Side-Chain Replacements in an Antibody Against Bacterial Ribosome Hibernation Promoting Factor

On bacterial ribosome hibernation promoting factor, this antibody Fv covers one face of a helix, the loop leading into it, the N-terminal strand and the edge of another helix.

Target: MFLELTGQNVKLTDGIRRQISHKFNKLDQFSHMPTKVHVVLSVHKLEHKIQATMHLPQNDLHAVASSKDMYKTIDMVLHKLKTQLNKVKDKMTAHH

Starting antibody: VH: QVQLVQSGAEVKKPGASVKVSCKASGYTFTDYEIGWFRQAPGQGLEWIGDIFPNVHLTNYNEIFKGKATMTADTSTNTAYMELSSLRSEDTAVYYCSRSSIDGSKVYWGQGTLVTVSS VL: DIQMTQRPDSLSASVGDRVTMSCKSSQSIYDSYTGKDMLTWYQQKPGQPPKLLIYWASKRASGVPDRFSGSGSGTDFTFTISSLQPEDIATYYCQNHYDTPKTFGQGTKVEIK

Numbering is sequential along each chain. At the outset, the heavy chain meets target M1 to L3 and the helix from R18 to D28, while the light chain covers target K11, T13, D14, I16, M70 and Y71. All structures are computed, and every verdict on binding comes from a predicted interface score rather than a measurement. Each mutant is made from, and compared with, the best design so far, called the incumbent.

1. Heavy-chain L57F enlarges a leucine that rests against target L3. The mutant comes out far behind in the prediction. It cannot be placed reliably on the target, so its contacts offer no explanation.

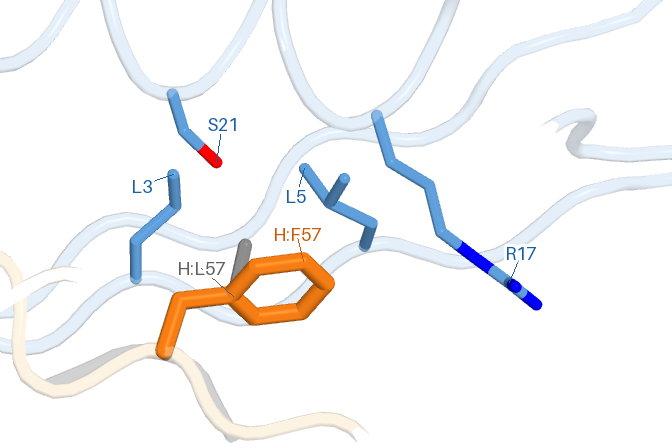
Heavy-chain L57F near target L3, L5, R17 and S21, with the old side chain gray, the new one orange and target residues blue. In every panel, a dashed line is a polar contact in that particular model; a bond that most other predictions lack is treated as absent in the text.

2. Three heavy-chain replacements come together: D31N, D50E and G103S. D31 grazes target H22, N25 and Q29, D50 lies near the like-charged target D14, and G103 brushes target R18. The set is predicted to impair binding severely. No dependable complex emerges, and no single replacement can be blamed.

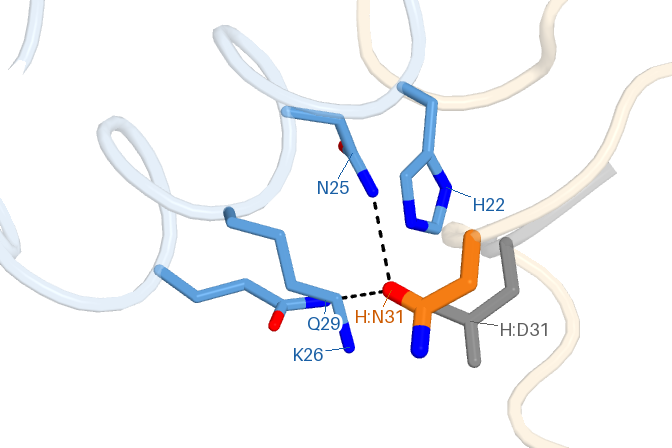
Heavy-chain D31N near target H22, N25, K26 and Q29.

3. Heavy-chain H56N replaces a histidine that packs against target F2. The mutant is inferior by the score. Its placement is uncertain, but asparagine may be a poor substitute for a ring lying against phenylalanine.

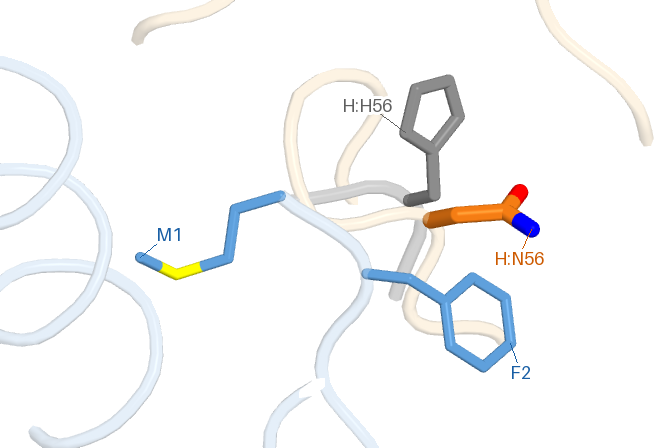
Heavy-chain H56N beside target M1 and F2.

4. Light-chain Y98Q alters a tyrosine that lies against target K11 and T13 and makes a backbone hydrogen bond with target D14. Predicted binding falls sharply, and the model settles on no trustworthy arrangement. The ring may help hold the two backbones together, a job for which flexible glutamine is less suited.

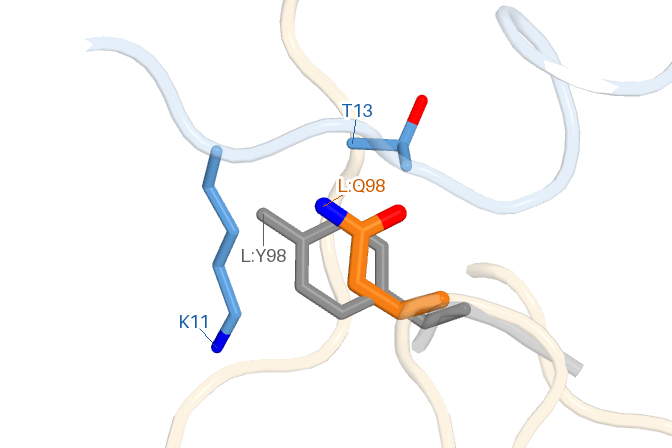
Light-chain Y98Q beside target K11 and T13.

5. Light-chain T34E lengthens and charges a residue that only just reaches target Y71. The mutant is far superior by the score and becomes the incumbent. E34 packs against Y71 and hydrogen-bonds to it, probably because glutamate spans a gap that threonine cannot. Elsewhere, heavy-chain N54 stops packing on target N25, and light-chain K102 no longer sits near the like-charged target R18.

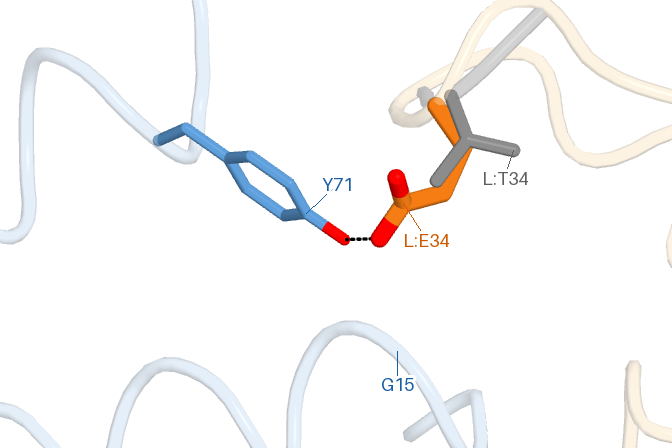
Light-chain T34E beside target G15 and Y71.

6. Heavy-chain L57F is tested on the new incumbent, where the leucine touches target L3 and L5. The replacement is predicted to impair binding greatly. The phenylalanine keeps L5 and reaches target R17 but loses L3, suggesting that the ring fits poorly against the strand in this setting.

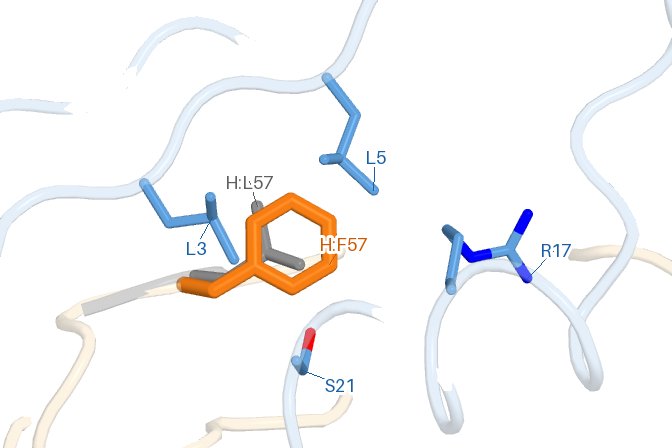
Heavy-chain L57F among target L3, L5, R17 and S21.

7. This mutant combines heavy-chain D31N, H56F and N59E. In the incumbent, D31 makes a backbone hydrogen bond to target H22 and a salt bridge with target K26. H56 packs on target F2 and hydrogen-bonds to the backbone of target M1, while N59 skims target R17. The trio lands far behind in the prediction, without a credible pose. Losing the salt bridge and the histidine's hydrogen bond may contribute, but the effects cannot be separated.

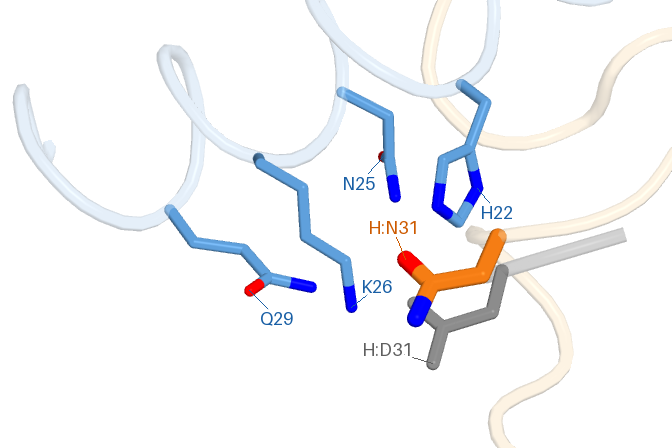
Heavy-chain D31N, laid onto the incumbent's pose, near target H22, N25, K26 and Q29.

8. Heavy-chain G103L adds a side chain where glycine scarcely meets target R18. It is predicted to improve binding and joins light-chain E34 in the incumbent. L103 packs on R18, which now also forms a salt bridge with E34. Arginine has a hydrocarbon stem as well as a charged tip, so the leucine may brace it within reach of the glutamate.

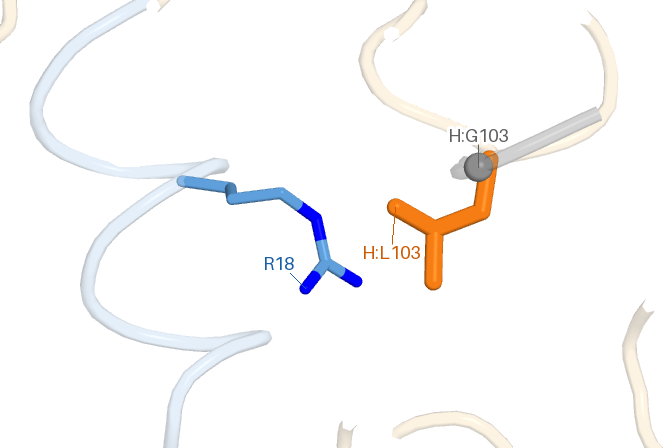
Heavy-chain G103L beside target R18.

9. Heavy-chain V55I and L57F accompany light-chain D99Y. V55 touches target M1, L3, S21 and N25 and shares a backbone hydrogen bond with L3. L57 rests on target L5, and D99 forms a salt bridge with target K11. The combination comes out ahead in the prediction, and all three replacements are carried forward. I55 keeps the valine's contacts, F57 reaches target L3, L5, R17 and S21, and Y99 trades the salt bridge for packing along target K11, L12 and T13. Heavy-chain E33 and D50 also gain salt bridges with R17. Broader packing and better charge pairing plausibly explain the gain, though no replacement can claim it alone. Since L57F fares badly by itself, its value appears to depend on the accompanying changes.

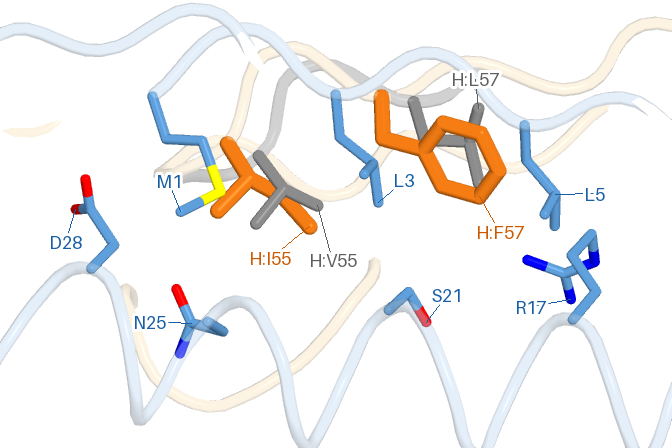
Heavy-chain V55I and L57F among target M1, L3, L5, R17, S21, N25 and D28.

10. Heavy-chain D31G removes the side chain from a residue now hydrogen-bonded to target Q29 and, through backbone, to target H22. Predicted binding is essentially unchanged, and the incumbent stays. G31 only grazes target H22 and N25, but light-chain K102 gains a salt bridge with target D14, and heavy-chain I55 reaches target D28. The lost bonds are either minor or offset by these gains.

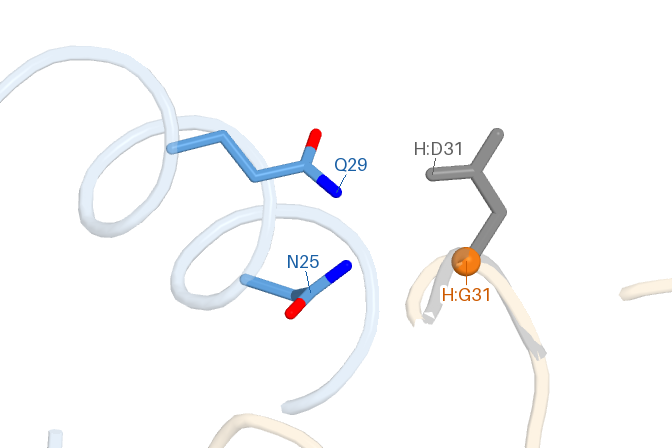
Heavy-chain D31G near target N25 and Q29.

11. Heavy-chain I101Q puts an amide in place of an isoleucine that packs on target R18, Q19 and H22 and makes a backbone hydrogen bond to R18. The mutant finishes about level by the score and is not kept. Q101 preserves that bond and the H22 contact, which may be what matters most here. The salt bridge from light-chain E34 to R18 disappears, while one forms between light-chain K102 and target D14.

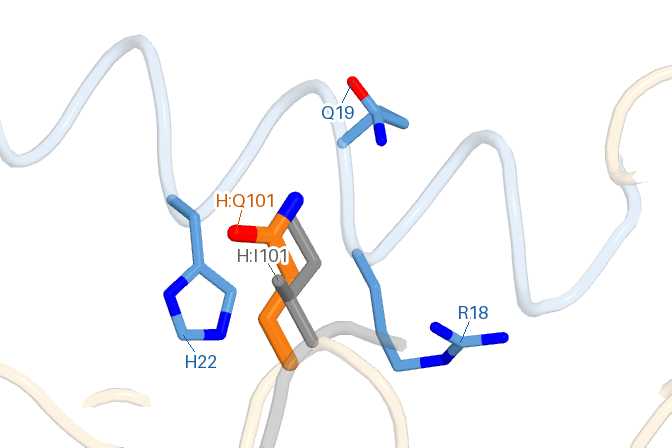
Heavy-chain I101Q beside target R18, Q19 and H22.

12. Light-chain D31K reverses the charge of a residue in slight contact with target T13 and G15. The mutant is markedly inferior by the score and has no reliable placement. Repulsion from nearby target R18 is one possible cause, although the aspartate's sparse contacts do not account for so large a loss.

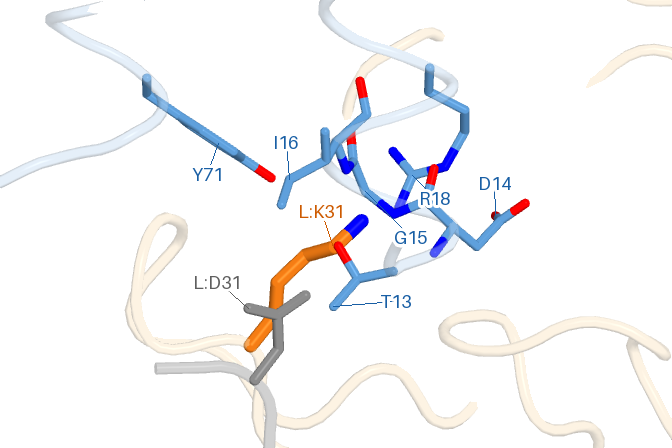
Light-chain D31K, laid onto the incumbent's pose, near target T13, D14, G15, I16, R18 and Y71.

13. Heavy-chain I55V and L103G restore two starting residues, alongside heavy-chain I101W. I55 lies against target M1, L3, S21 and N25, L103 against target R18, and I101 against target R18, Q19 and H22. Together they are predicted to impair binding heavily, and the complex is left undefined. Removing the leucine undoes an earlier gain, and tryptophan may crowd the helix, but neither effect is isolated here.

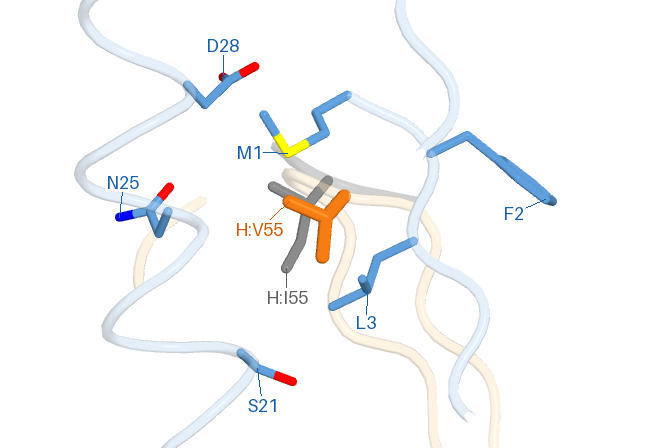
Heavy-chain I55V among target M1, F2, L3, S21, N25 and D28.

14. Heavy-chain E33D and I55V are combined with light-chain Y99W. E33 forms a salt bridge with target R17, I55 sits between the target's strand and helix, and Y99 covers target K11, L12 and T13. The prediction puts this mutant far behind. D33 makes no lasting contact, V55 loses target S21, and W99 loses L12. Heavy-chain D50 also gives up its salt bridge with R17. Aspartate may be too short at position 33, although all three replacements could contribute.

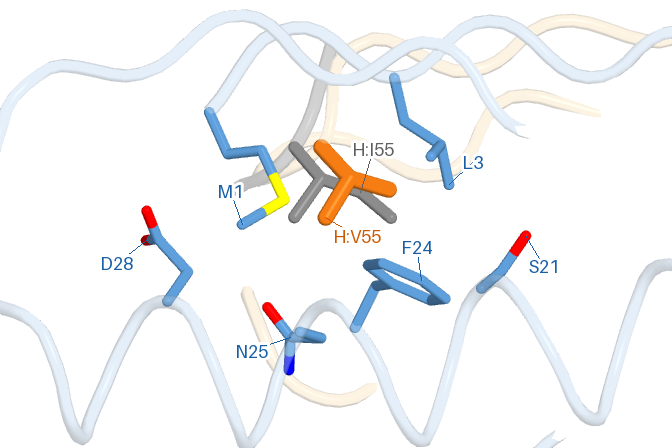
Heavy-chain I55V among target M1, L3, S21, F24, N25 and D28.

15. Heavy-chain N54I and I101E are joined by light-chain Y33N. N54 hydrogen-bonds to target N25 and D28, and I101 lies along target R18, Q19 and H22. Y33 packs on target T13, I16, H48, M70 and Y71 and hydrogen-bonds to H48. By the score, the mutant is greatly inferior. I54 cannot make the side-chain hydrogen bonds, N33 retains only Y71, and E101 keeps just H22 and the backbone bond to R18. Both salt bridges to target R17 vanish too. The loss probably reflects several weakened patches.

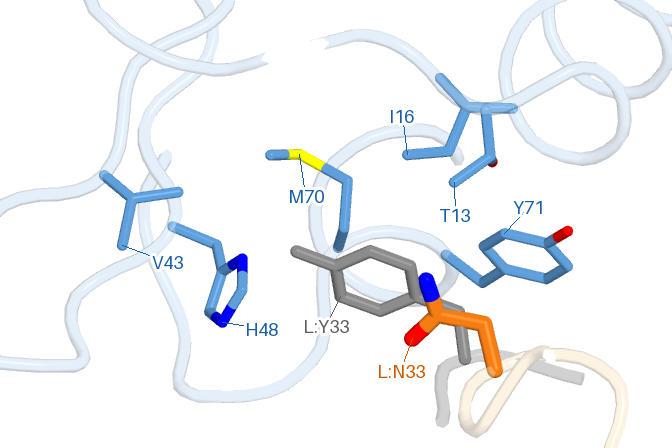
Light-chain Y33N among target T13, I16, V43, H48, M70 and Y71.

The best design is mutant 9, which carries heavy-chain V55I, L57F and G103L and light-chain T34E and D99Y. It is far superior to the start by the score, and its interface is predicted with confidence.

Final antibody: VH: QVQLVQSGAEVKKPGASVKVSCKASGYTFTDYEIGWFRQAPGQGLEWIGDIFPNIHFTNYNEIFKGKATMTADTSTNTAYMELSSLRSEDTAVYYCSRSSIDLSKVYWGQGTLVTVSS VL: DIQMTQRPDSLSASVGDRVTMSCKSSQSIYDSYEGKDMLTWYQQKPGQPPKLLIYWASKRASGVPDRFSGSGSGTDFTFTISSLQPEDIATYYCQNHYYTPKTFGQGTKVEIK

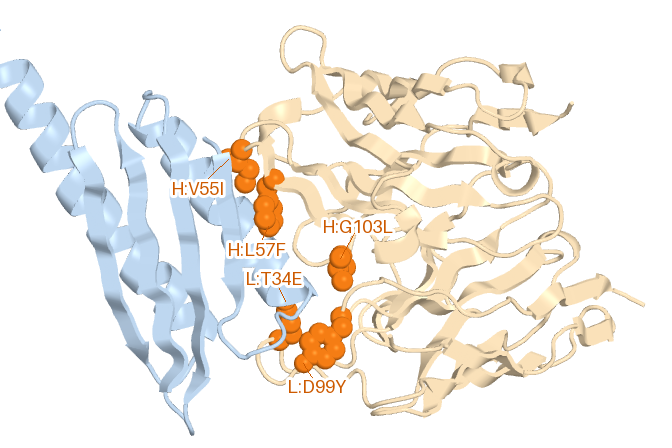
The final complex, with the target pale blue, the antibody pale orange and side chains that differ from the start as orange spheres.

Against this target, the predictions favor acidic and hydrophobic partners for the two helix arginines. Light-chain E34 and heavy-chain L103, each beneficial as a single replacement, engage target Y71 and R18, while heavy-chain E33 and D50 pair with target R17. The target's N-terminal strand suits hydrophobic heavy-chain residues at 55 and 57, with histidine at 56 against target F2. Light-chain tyrosines at 33, 98 and 99 cover the target's K11 to T13 loop and its patch around I16, M70 and Y71. Heavy-chain N54 supplies hydrogen bonds to target N25 and D28.

Heavy-chain positions 31 and 101 tolerate glycine and glutamine, respectively. The predictions disfavor small or flexible polar substitutes for the rings at heavy-chain 56 and light-chain 98, lysine at light-chain 31, and heavy-chain L57F on its own. On weaker evidence from combined replacements, they also argue against shortening heavy-chain E33 or light-chain Y33.